# Tuning a nanobody against a rhodanese domain-containing protein

A histidine in a surface loop is the landmark of this site on a rhodanese domain-containing protein from Geobacteraceae. The binder is a nanobody (VHH), numbered sequentially along its chain, as is the target. Every structure and binding outcome here is a prediction from a modeled complex, not a measurement.

Target sequence: MKYVSALLIILTPSFLSAGQIPTVCHNELASWIKANKKLSIVDIQNAEGFRAHNYDHSLAAGNDPARLKKIAARLRSTKGRVIVVSATGGNDAVHAAESLERGGVQHSRILVLEGGMEAAAKNAACECCKPAQSGKTE

Starting nanobody: EVQLVESGGGLVQPGGSLRLSCVGSGRTFSTYSVGWYRQAPGQEPEFLARINTRGSTYYADSVKGRFTISRDLAKSTVYLQMDYLKPEDTAVYYCNANNLLLGQDAWGQGTQVTVSS

Each mutant is built on the baseline, meaning the best design so far.

## 1. L100A

The sequence containing L100A is predicted to bind far more loosely. The binder's L100, in CDR3, nestles among the target's H53, N54, Y55, M117, A120 and A121. With alanine, no reliable pose emerges, presumably because a methyl group cannot fill that largely nonpolar hollow.

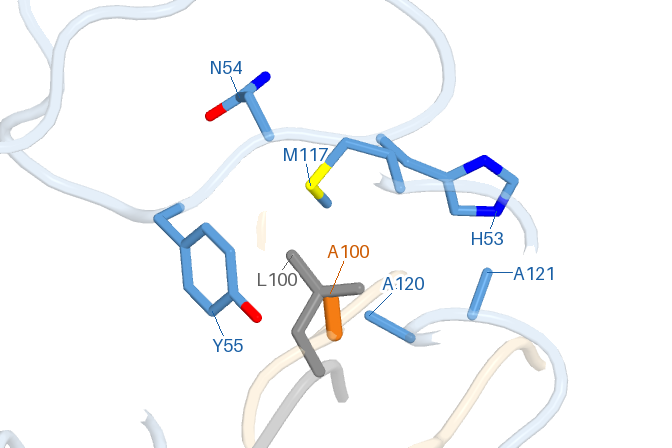
L100A beside target H53, Y55, M117 and A121, with the old side chain gray, the new one orange and target residues blue. These views use one predicted model apiece and draw its polar contacts as dashes; a bond that most other predictions lack is treated as absent in the text.

## 2. D105P

After D105P, the binder is predicted to bind more loosely. D105, in CDR3, hydrogen-bonds to the target's H53, which a proline side chain cannot do. Proline instead rests against target N123, and the pose shifts. The lost bond and stiffer backbone may both contribute.

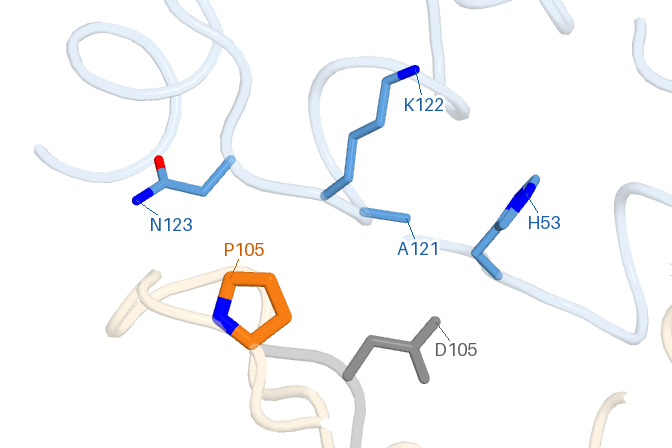
D105P with target H53, A121, K122 and N123.

## 3. L101K

Predicted binding deteriorates sharply with L101K. This CDR3 leucine lies against the target's A30, I33, K34 and Y55, and the mutant has no dependable pose. Lysine probably suits the spot poorly, bringing positive charge to a greasy patch beside another lysine.

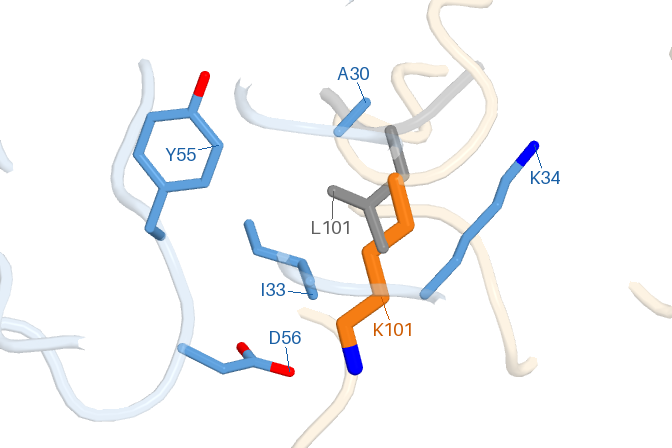
L101K with target A30, I33, K34 and Y55.

## 4. G103S and D105T

In the model, G103S and D105T together seem strongly unfavorable to binding. In CDR3, G103 only grazes the target's A120, A121 and N123, while S103 makes a backbone hydrogen bond to N123. T105 gives up the bond to target H53, and the binder's R54 loses its bond to target H57. Neither mutation can be blamed alone.

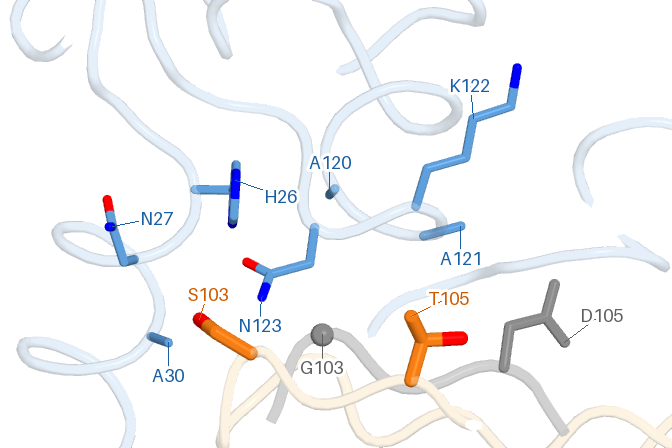
G103S and D105T with target A120, A121, K122 and N123.

## 5. N98V and G103F

With N98V and G103F, the modeled association improves. Valine keeps CDR3 position 98 against the target's H53 but drops the hydrogen bond to the target's A52 backbone. Phenylalanine reaches target H26, N27, A30 and N123, covering surface that glycine leaves open. That coverage could explain the gain, though the mutations are not tested separately. Both enter the baseline.

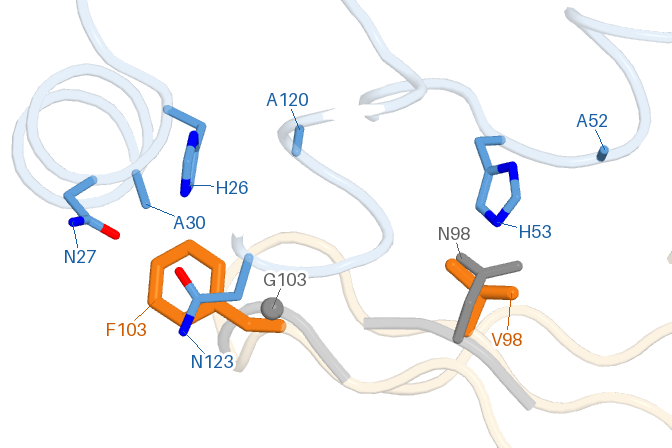
N98V and G103F with target H26, N27, A30, H53 and N123.

## 6. R50Y and F103I

Against the new baseline, R50Y with F103I greatly lowers predicted affinity. The binder's R50, in CDR2, normally hydrogen-bonds to the backbone of target R51. The pair swaps out that flexible donor and the ring at 103, and no trustworthy pose remains to tell their effects apart.

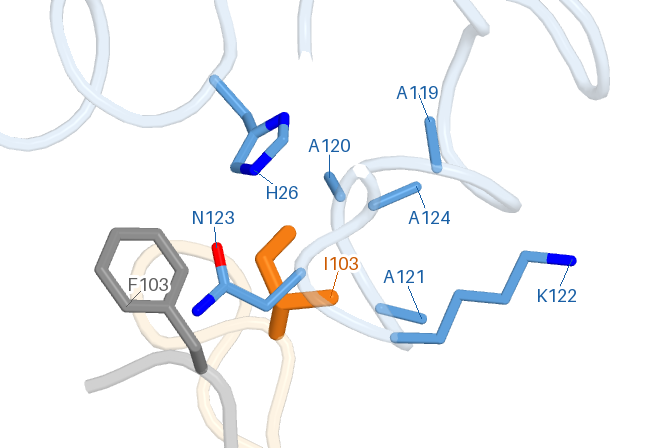
F103I laid onto the earlier design's pose, with target H26, A120 and N123.

## 7. F103R

The sequence containing F103R is expected to bind more loosely. Arginine hydrogen-bonds to the target's H26 and the backbones of K122 and A124, but leaves N27 and A30. The binder's V98 and D105 also lose hold of target H53. The new polar bonds apparently do not repay those losses.

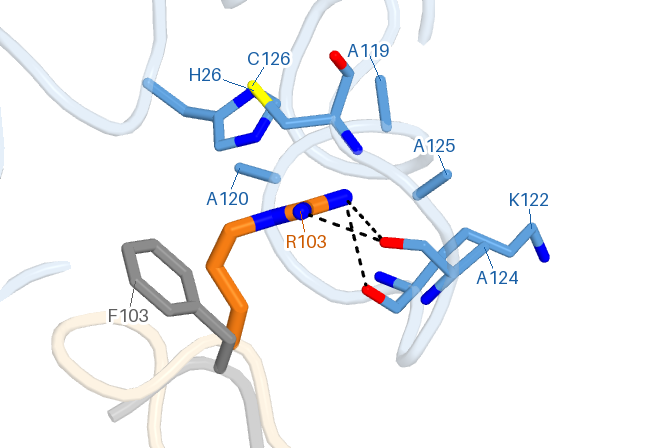
F103R with target H26, K122, A124 and C126.

## 8. F103K

After F103K, the binder is predicted to bind much more loosely. Lysine hydrogen-bonds to the target's H26 and N27 and still touches N123, but misses A30. A thin, charged chain seems a poor substitute for a broad ring here.

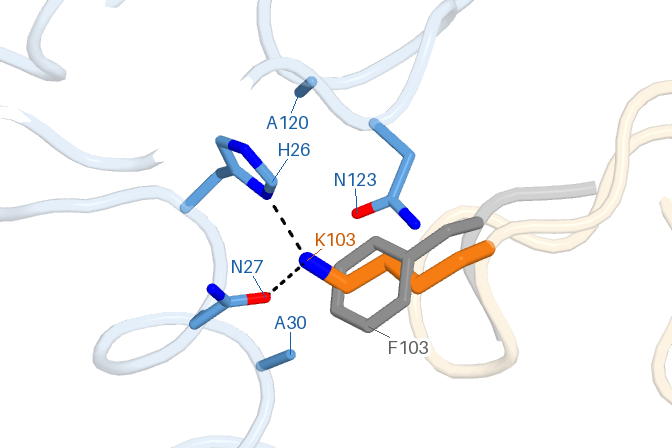
F103K with target H26, N27, A30 and N123.

## 9. R50G

Computed binding falls below the baseline with R50G. Glycine makes no lasting target contact, so the hydrogen bond to the target's R51 backbone disappears. This suggests that the arginine's reach is useful.

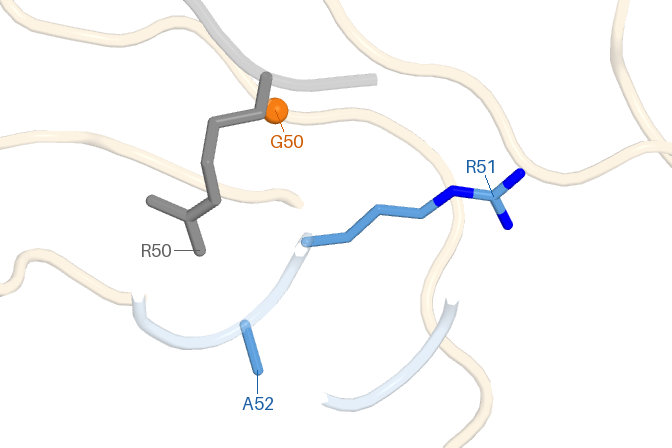
R50G with target R51 and A52.

## 10. D105E

In the model, D105E is favorable to binding. Both acids hydrogen-bond to the target's H53, so the contacts alone do not explain the gain. Glutamate's extra methylene may allow a more comfortable geometry. E105 joins the baseline.

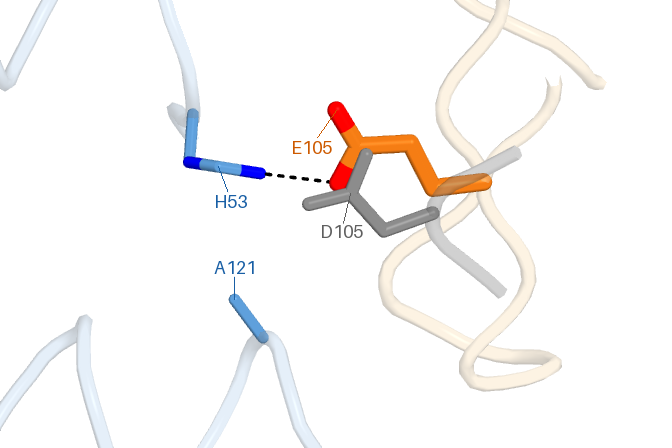
D105E with target H53 and A121.

## 11. L101Y

With L101Y, the modeled association deteriorates badly. Tyrosine still meets the target's A30, I33 and Y55 but loses K34, including a backbone hydrogen bond that L101 makes in this baseline. The binder's V98 and L100 also leave target H53, and its T53 loses a bond to target D56. The bulkier ring may push the loops out of place.

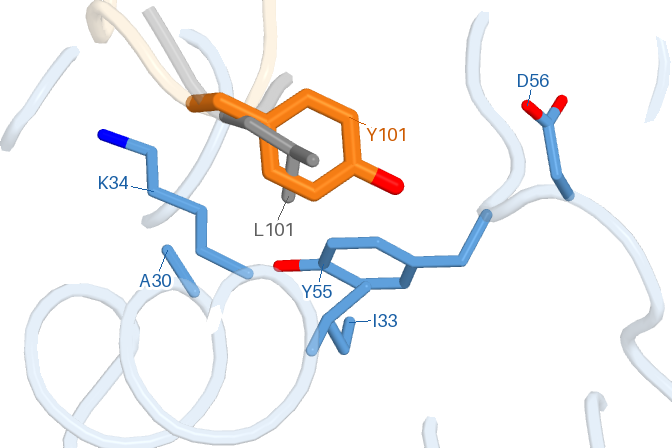
L101Y with target A30, I33, K34 and Y55.

## 12. F103L

Relative to the baseline, F103L lowers predicted affinity by a wide margin. Leucine retains the target's H26, N27 and N123 and adds a backbone hydrogen bond to N123. However, it misses A30, and the binder's V98 and L100 come away from target H53. Hydrophobicity alone appears insufficient at 103.

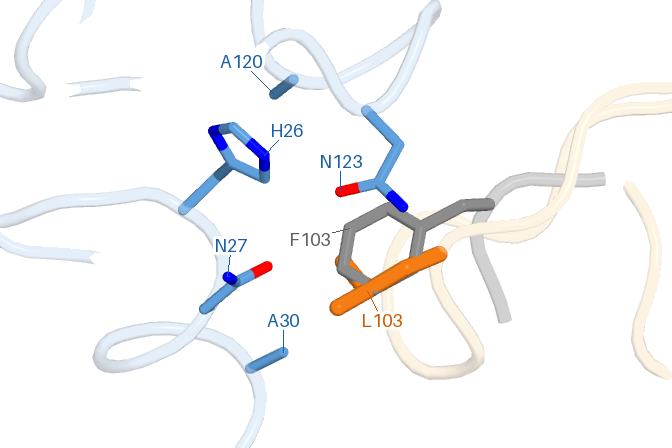
F103L with target H26, N27, A30 and N123.

## 13. R54E

The sequence containing R54E is predicted to bind more tightly. In CDR2, glutamate gives up arginine's hydrogen bond to the target's H57 and lies against H57 and D56, despite sharing the latter's negative charge. These local contacts do not explain the improvement.

New hydrogen bonds elsewhere might: the binder's N52 reaches target N54, and the binder's Y59 backbone reaches target R51. E54 is carried forward.

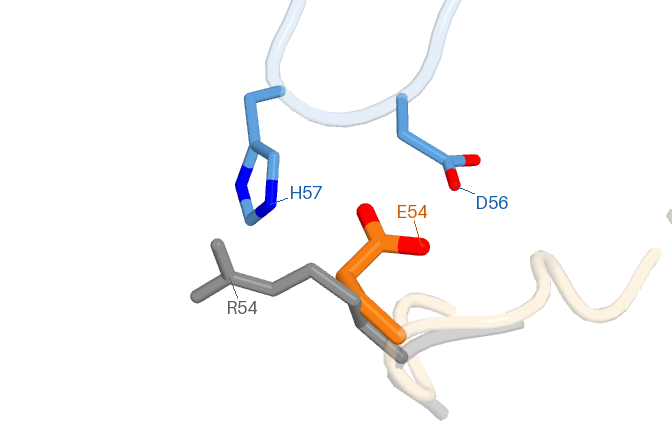
R54E with target D56 and H57.

## 14. R50H and F103L

After R50H and F103L, the binder is expected to bind far more loosely. Histidine preserves arginine's bonds to the backbones of target R51 and A52, and leucine this time keeps all of phenylalanine's partners. Yet the binder's L100 loses target H53 and N54, and its N52 loses the bond to N54. F103L also fares poorly alone, so the role of R50H is unclear.

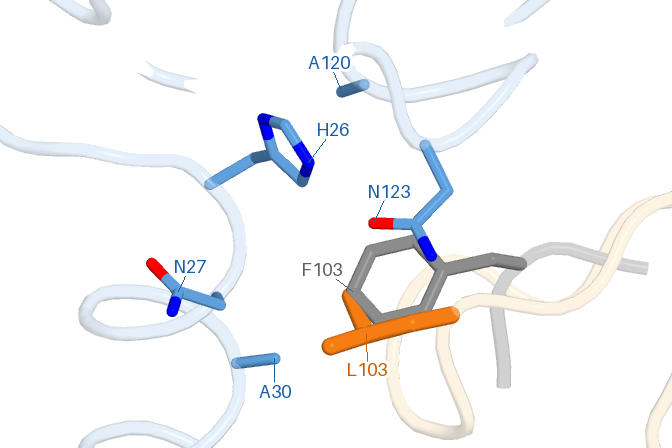
F103L with target H26, N27, A30 and N123.

## 15. T53E

Predicted binding drops steeply with T53E. The binder's T53, in CDR2, hydrogen-bonds to the target's D56. Glutamate replaces that donor with a negative charge close to D56 and beside the binder's own E54, so repulsion is a plausible cause.

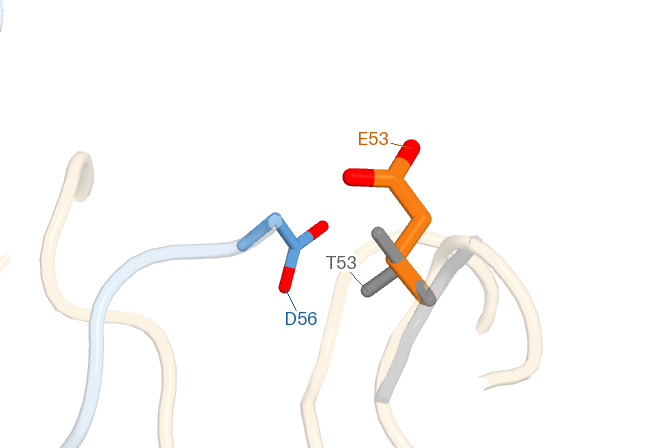
T53E with target D56.

## What this target wants

The best design is mutant 13, carrying R54E, N98V, G103F and D105E. It has a confidently modeled interface and is predicted to bind far better than the starting nanobody.

Final sequence: EVQLVESGGGLVQPGGSLRLSCVGSGRTFSTYSVGWYRQAPGQEPEFLARINTEGSTYYADSVKGRFTISRDLAKSTVYLQMDYLKPEDTAVYYCNAVNLLLFQEAWGQGTQVTVSS

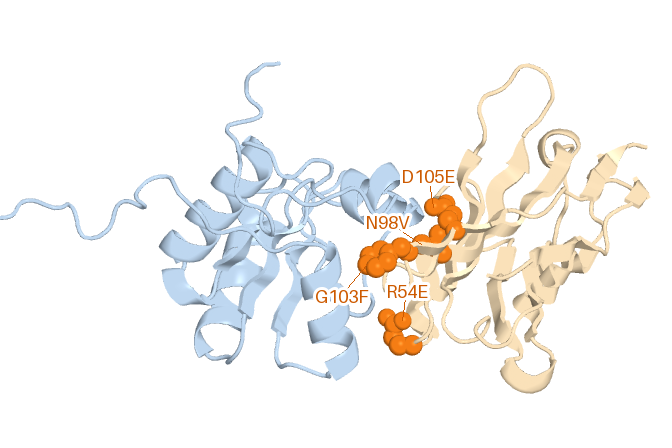
The whole final complex, target pale blue and binder pale orange, with side chains that differ from the start as orange spheres.

The predictions favor a largely hydrophobic CDR3. That means leucine at binder position 100, in the hollow by target Y55 and M117, and leucine at 101, against target A30, I33 and K34. At 103 they favor phenylalanine over leucine, lysine or arginine, spanning target H26, N27, A30 and N123. Target H53 is held by the binder's V98, L100 and E105, with glutamate preferred to aspartate at 105.

In CDR2, the predictions favor a long hydrogen-bond donor at 50 for the target's R51 and A52 backbone, and threonine at 53 for target D56. Glutamate is preferred to arginine at 54, possibly for indirect reasons.

They disfavor trimming 50 or 100, lysine or tyrosine at 101, proline at 105 and glutamate at 53. Extra hydrogen bonds at 103 do not appear to make up for losing the ring, and several weaker predicted binders also lose contact with target H53.